Substitutions in a minibinder against a DUF222 domain-containing protein

The starting design is a three-helix minibinder of 74 residues that rests its second and third helices against a DUF222 domain-containing protein from Actinomycetes. All structures, and all verdicts on whether binding rises, falls or holds, are computed rather than measured.

Target sequence: MNDATQGVPASELSDEELESQGKRAHETRNWVFLHGSAEQFAHHTARMLELEREYVHRYPKRTWQGSGGAATDIAQTAASWRETVRAVIAQLEALVELPDPQTPSAAAAGDPVRAFLQRMADNGGRLNKLEAHQAAREVGLDPAVRADLYKSDPQLVATEGTDRVLTDAGRARLAGDQ

Starting design: PSDRERFDAADALIDRLNRLIDDGKSLRPAIIDLISALEDIVDNSDDSPENPRRIQRIIDRSFKLIALFNKYLN

Here is the predicted structure of the unmutated complex.
Amino acid sequence: MNDATQGVPASELSDEELESQGKRAHETRNWVFLHGSAEQFAHHTARMLELEREYVHRYPKRTWQGSGGAATDIAQTAASWRETVRAVIAQLEALVELPDPQTPSAAAAGDPVRAFLQRMADNGGRLNKLEAHQAAREVGLDPAVRADLYKSDPQLVATEGTDRVLTDAGRARLAGDQ
Amino acid sequence: PSDRERFDAADALIDRLNRLIDDGKSLRPAIIDLISALEDIVDNSDDSPENPRRIQRIIDRSFKLIALFNKYLN
């Protein structure tokens, strides 16, 4: 008996092998998430879902009762769930914050406010809420500092509904060669 | 917002991302919204007995999304 059954469709596994592979998948899930490559995690997740779907198909009465005790889930969430969710956030951030070779990284490293305002100016002086969030993250702008741009006197960025609009003061800040 | 509303918001964002993946549409703005919802959950949710199931569901669904994003985006 060898690892060749890892590639066998879950529907073709014996009941014993389905349970064995399912247990192994659950036991290794967090390790693969934290330490594996993105490809290893994708492959592991796809296999785990295949095994779970087949398990539910064979044992429909167990899905609610056999998915894990509430006491076990509570212990997990009390001790480690925030760390696990933070790891999910980090992986999602890595997916959306890929470096742009043309990104003014030197300016972002030294002056995130200027880099953010420049991103707005480059986009016609206007970003929607989501675009503004992404631009701030790409240049490393602290959320508290970003909030000051909307609240300062004079405002460097104004809010028009869901849009963020570069003001004349914001343009003057860029022109002042900060 | 209540803890239930925070977790419902994250669930709704995961639903939207799965539909965008299936439709082959741009994912980046919805991923950013999901990151914000997850940060809110981490920072502001308590350890009440009802949250463990919600947390586990969100973690499991997020693992699925990350796998799909890696397949789709890379």

The binder lies mainly along one target helix, from W81 to V96. Binder helix 2 meets it with I31, L34, I35, L38, I41 and V42, and helix 3 with I55, I59, S62, F63, I66 and F69. Among the polar contacts, binder R28 hydrogen-bonds to the backbone of target V96, while binder D47 and D60 form salt bridges with target R82 and R29, respectively. Each design is built from and compared with the best so far, called the parent. All substitutions are in the binder.

Problem: Is I59L+F63K likely to hurt the interaction with the target?

Solution: No, predicted binding stays about the same, and the parent is kept. In helix 3, L59 retains the packing on target T84 and V85 and adds F41. K63 gives up target V88 but still lies against F33, reaches A38 and hydrogen-bonds to the backbone of F33 and G36. The binder shifts, and the new contacts may offset the lost ones.

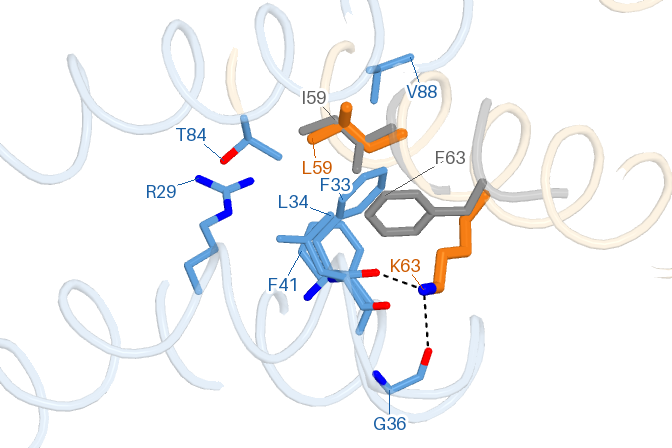
I59L+F63K near target F33, G36, F41 and V88, with old side chains in gray, new ones in orange and target residues in blue. Only one of the repeated predictions is pictured each time, with dashes for its possible hydrogen bonds; the text counts only contacts that most of the models share.

Problem: How does K64T affect the thermodynamic favourability of binding?

Solution: It is predicted to be essentially unaffected, so the parent stays. This helix 3 lysine has no stable partner, and in a shifted pose the threonine only grazes target R29, F41 and T45.

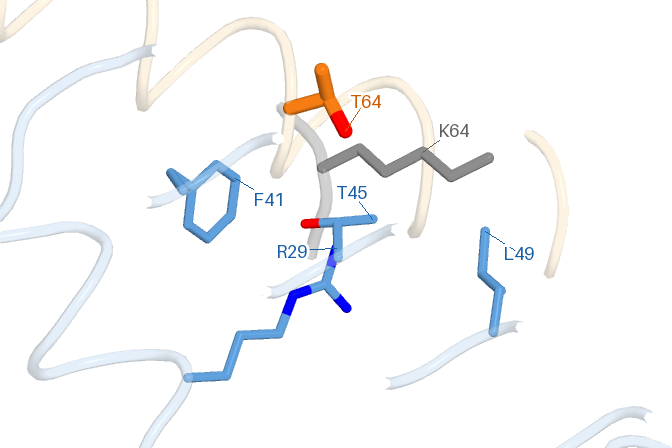
K64T beside target R29, F41 and T45.

Problem: True or false: R28L+I35L binds less tightly than the parent.

Solution: True, it is predicted to bind less tightly and is dropped. The variant cannot be placed reliably on the target. In the parent's helix 2, R28 bonds to the backbone of target V96, and I35 rests on target L92 and E93. A leucine side chain cannot donate that hydrogen bond, and it branches differently from isoleucine, so either substitution could be responsible.

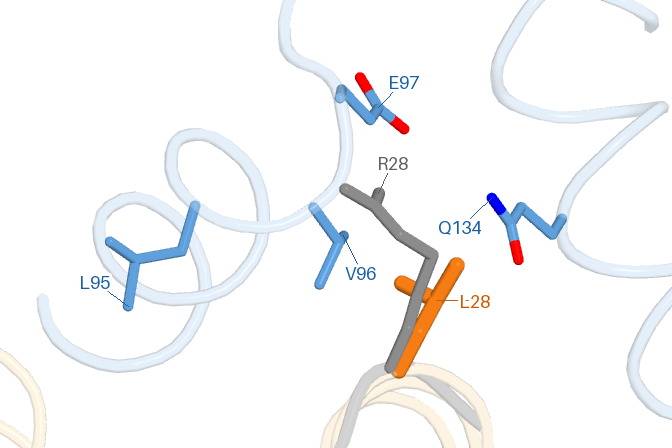
R28L laid onto the parent's pose, near target V96 and Q134.

Problem: Would V42Q be expected to hurt the interaction?

Solution: Yes, modelled binding weakens, and the parent stands. V42, at the end of helix 2, sits against target R82, V85 and R86. No dependable pose emerges for the variant, but a flexible, polar glutamine may sacrifice nonpolar packing that this particular parent relies on.

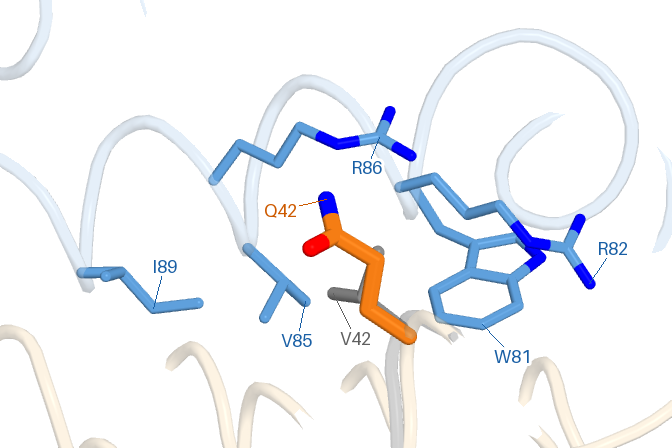
V42Q laid onto the parent's pose, near target R82, V85 and R86.

Problem: What happens to the favourability of binding with I35D+I66L+N70I?

Solution: It is predicted to go down, and the design is set aside with its pose uncertain. In the parent, I35 touches target L92 and E93, I66 nestles among target F33, V88, Q91 and L92, and N70 skims target L95. Aspartate at 35 would put negative charge beside a leucine and a glutamate, a plausible penalty, though its effect is not isolated.

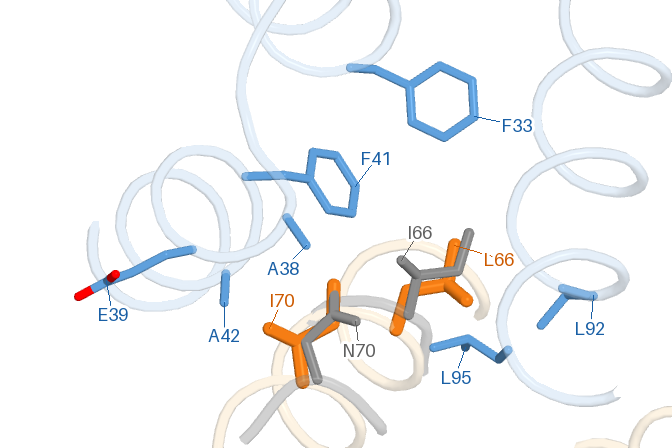
I66L+N70I on the parent's pose, with target F33, L92 and L95.

Problem: True or false: K71A loosens the binder's hold on the target.

Solution: False; it is predicted to bind more tightly and becomes the parent. Neither lysine nor alanine at this helix 3 position makes lasting contact with the target. The pose shifts and binder S62 leaves target V88, but the contacts do not explain the gain.

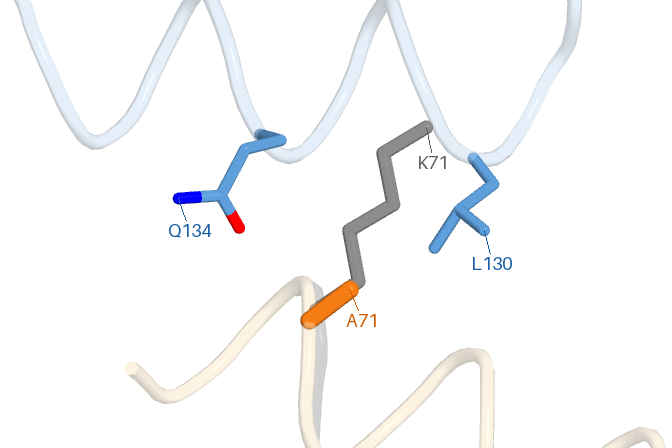
K71A with target L130 and Q134.

Problem: Is I31M likely to harm the interaction?

Solution: No, it is expected to stay much the same, and isoleucine is retained. Methionine preserves this helix 2 position's packing on target L92 and V96 and extends to L95, while binder S26 gains a hydrogen bond to target D100. The patch seems to accept either hydrophobic side chain.

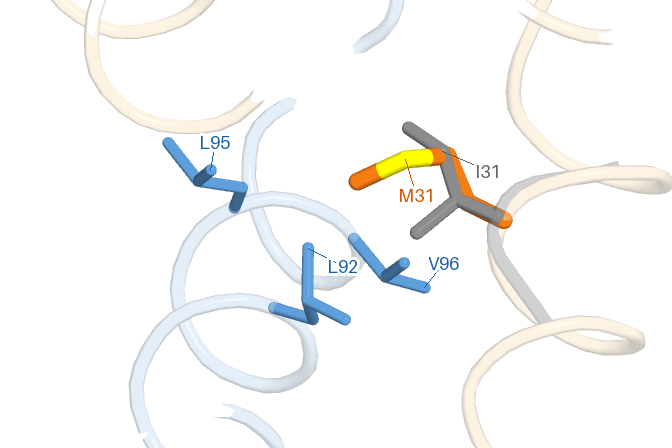
I31M beside target L92, L95 and V96.

Problem: How does the favourability of binding respond to R28V+F69W?

Solution: The computed favourability falls, so neither substitution is kept. V28 loses arginine's hydrogen bond to the backbone of target V96 and hardly reaches that residue. W69 lies on target L95 as phenylalanine does, but the binder shifts and its I66 leaves target F41. The missing bond, the bulkier ring or both may be at fault.

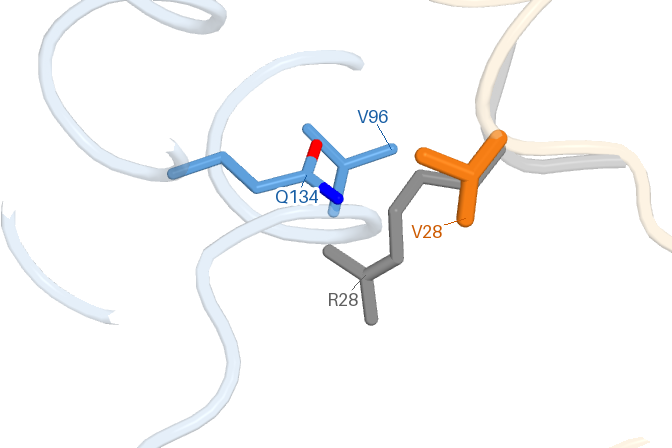
R28V near target V96 and Q134.

Problem: True or false: L38W+R53G+D60E binds less tightly than the parent.

Solution: True, predicted binding is weaker, and the parent remains. The variant has no trustworthy pose. In the parent, L38 fits against target V85 and I89, R53 has no regular partner, and D60 pairs with target R29. Tryptophan might crowd the interface and glycine might destabilise helix 3, while glutamate keeps the charge but alters its reach.

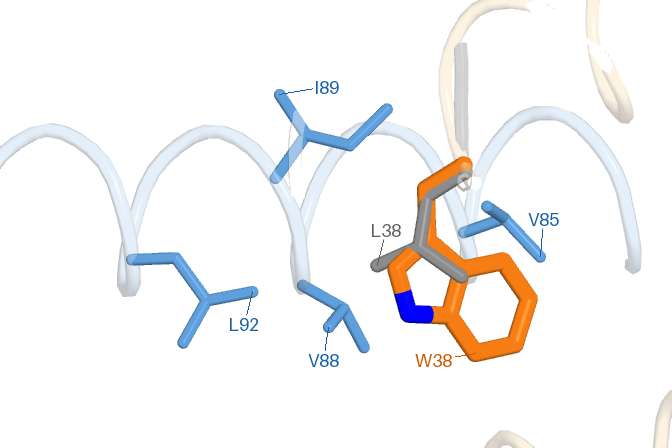
L38W on the parent's pose, with target V85, V88, I89 and L92.

Problem: Should D46S+D60S be expected to hurt the interaction?

Solution: No, modelled binding is about equal, and the parent is unchanged. Loop residue 46 only brushes target W81 and R82 in either form. S60 loses the salt bridge to target R29, while a shift brings binder P52 onto target W81. That bridge appears dispensable, as exposed charge pairs often are.

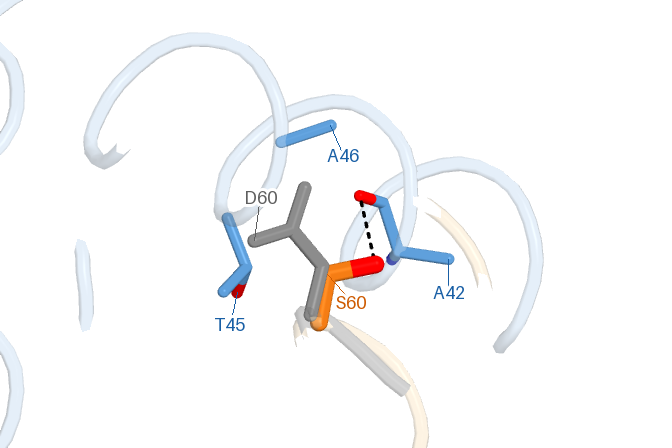
D60S with target A42, T45 and A46.

Problem: How is the favourability of binding affected by D22E+I59S?

Solution: It is predicted to drop, and the design is discarded. Residue 22, in helix 1, has no steady partner before or after. I59 covers target T84 and V85, whereas serine scarcely reaches T84. The pose moves, separating binder F63 from target F33 and binder D60 from target R29. Lost hydrophobic bulk at 59 is the likelier cause, although the substitutions are not tested apart.

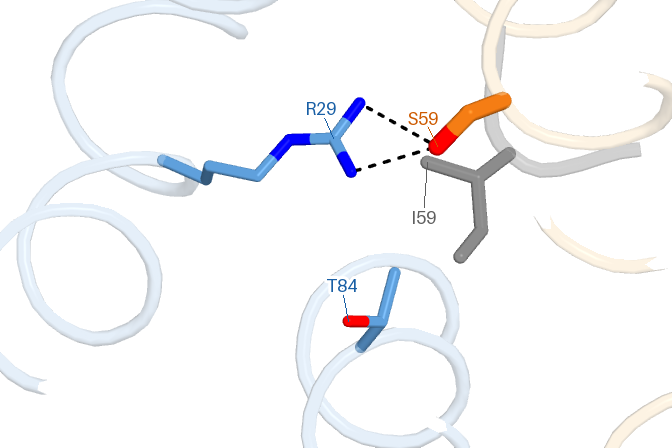
I59S near target R29 and T84.

Problem: True or false: I55K+Y72F holds the target less tightly than the parent does.

Solution: True, its computed binding is weaker, and it is not carried forward. No reliable placement is found. In the parent's helix 3, I55 leans on target W81 and Y72 has no consistent contact. Burying a charged lysine in place of isoleucine could be costly, though a role for Y72F cannot be excluded.

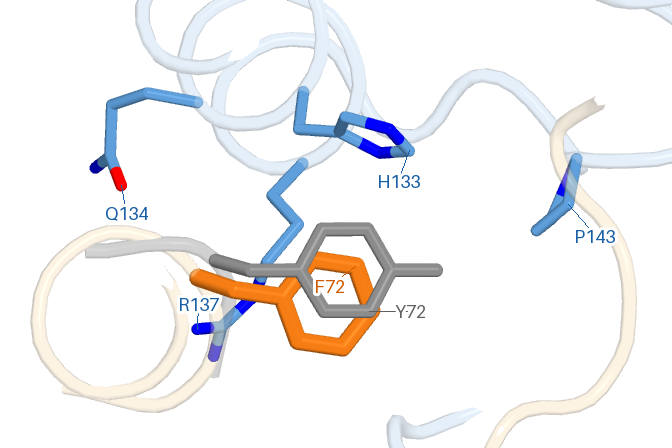
Y72F on the parent's pose, with target H133, R137 and P143.

Problem: Is L27V+S45V+F69L likely to hurt the interaction?

Solution: No, it is predicted to help, and this design becomes the parent. In the loops, V27 gains a backbone hydrogen bond to target D100, and V45 keeps its backbone bond to target R82 while adding nonpolar contact with W81. L69 stays on target L95. The shifted pose brings binder helix 1 into play: I21 and D22 bond through their backbones to target R146, and D22 pairs with target K129, although binder D60 loses its salt bridge. No single substitution can be given the credit.

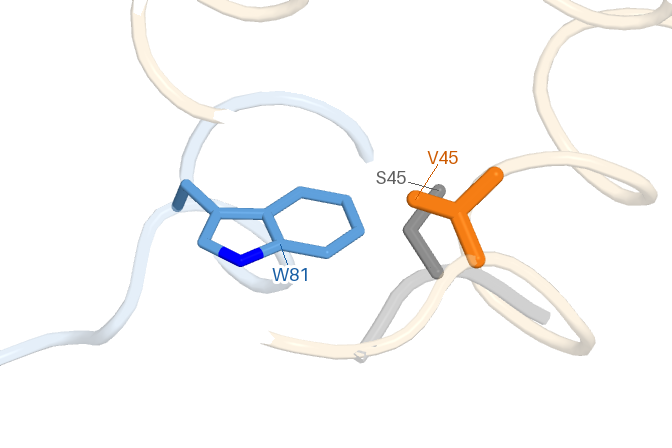
S45V beside target W81.

Problem: What does V42Y+K64T do to the favourability of binding?

Solution: The modelled favourability goes up, and both substitutions enter the parent. Y42 lies against target R82 and R86, whose long arginine side chains suit an aromatic ring, though valine's V85 contact and backbone bond are absent from this model. T64 hydrogen-bonds to target R29, where lysine has no partner. Elsewhere, binder Q56 gains a bond to target N30 and binder L38 leaves target V85. K64T alone makes little difference in the starting design, which points toward tyrosine, but the parent has changed and the two may cooperate.

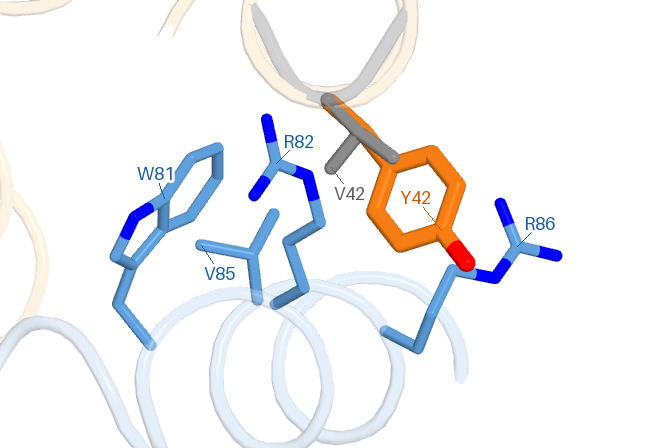
V42Y with target W81, R82, V85 and R86.

Problem: True or false: P52V+I59L binds less tightly than the parent.

Solution: False; it is predicted to bind more tightly and takes over as parent. At the start of helix 3, P52 touches only target I74, while valine also reaches T77 and A78. L59 keeps target T84 and V85 but lets go of W81, and binder Q56 gains a hydrogen bond to target T77. Valine's broader packing is a reasonable explanation, though neither substitution is tried alone.

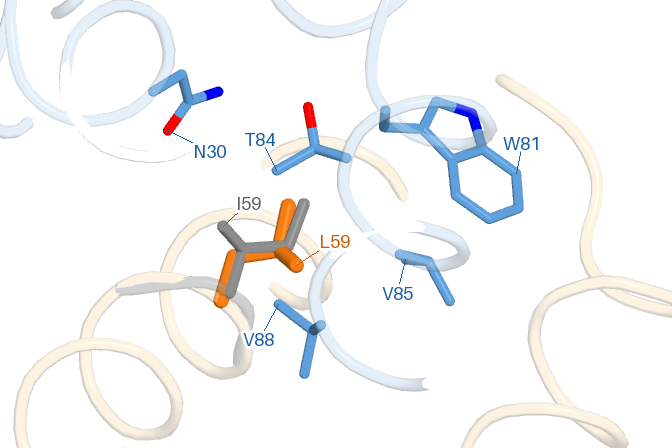
I59L near target W81, T84 and V85.

Problem: Would I41T+Y42Q be likely to hurt the interaction?

Solution: No, predicted binding is roughly unchanged, and the parent is kept. T41 retains little of isoleucine's contact with target W81. Q42 loses target R86 but still touches R82 and V85, and adds a hydrogen bond to the R82 backbone. The contrast with V42Q suggests that glutamine's cost depends on context, perhaps because the interface now has more support elsewhere.

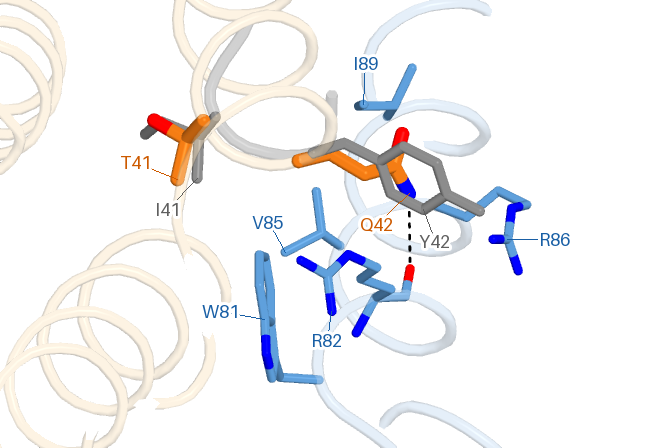
I41T+Y42Q with target W81, R82, V85 and R86.

The best design overall carries L27V+V42Y+S45V+P52V+I59L+K64T+F69L+K71A. It is predicted to bind far better than the starting design, and its interface is modelled with confidence.

Final design: PSDRERFDAADALIDRLNRLIDDGKSVRPAIIDLISALEDIYDNVDDSPENVRRIQRILDRSFTLIALLNAYLN

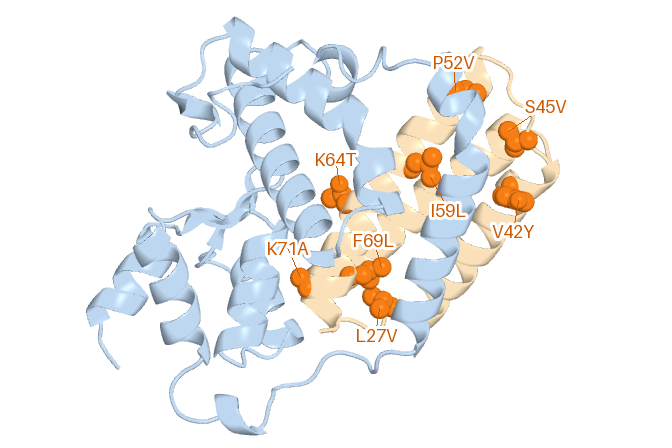
The whole final complex, with the target in pale blue, the binder in pale orange and side chains that differ from the start as orange spheres.

For this target, the predictions favour a continuous hydrophobic face along the helical stretch from I74 to V96. Binder positions 31, 34, 35 and 38 supply aliphatic side chains for target I89, L92 and V96. On binder helix 3, V52, I55, leucine or isoleucine at 59, I66 and L69 follow the same stretch, and F63 fits between target F33 and V88. Tyrosine at binder 42 and valine at 45 belong to favoured combinations near target W81, R82 and R86.

Around that face, the predictions favour polar links: binder R28 to the backbone of target V96, binder D47 to target W81 and R82, binder Q56 to target N30 and T77, and binder T64 to target R29. They also prefer alanine to lysine at binder 71, leave some freedom at 31, 41 and 63, and do not require a salt bridge from 60.

The changes to avoid, inferred mostly from combined substitutions, are replacing binder R28 with an aliphatic residue, putting charge at 35 or 55, shrinking 59 to serine, and placing tryptophan at 38 or 69. Glutamine at 42 is disfavoured in the starting design and tolerated in the more extensive interface, so it needs judging in context.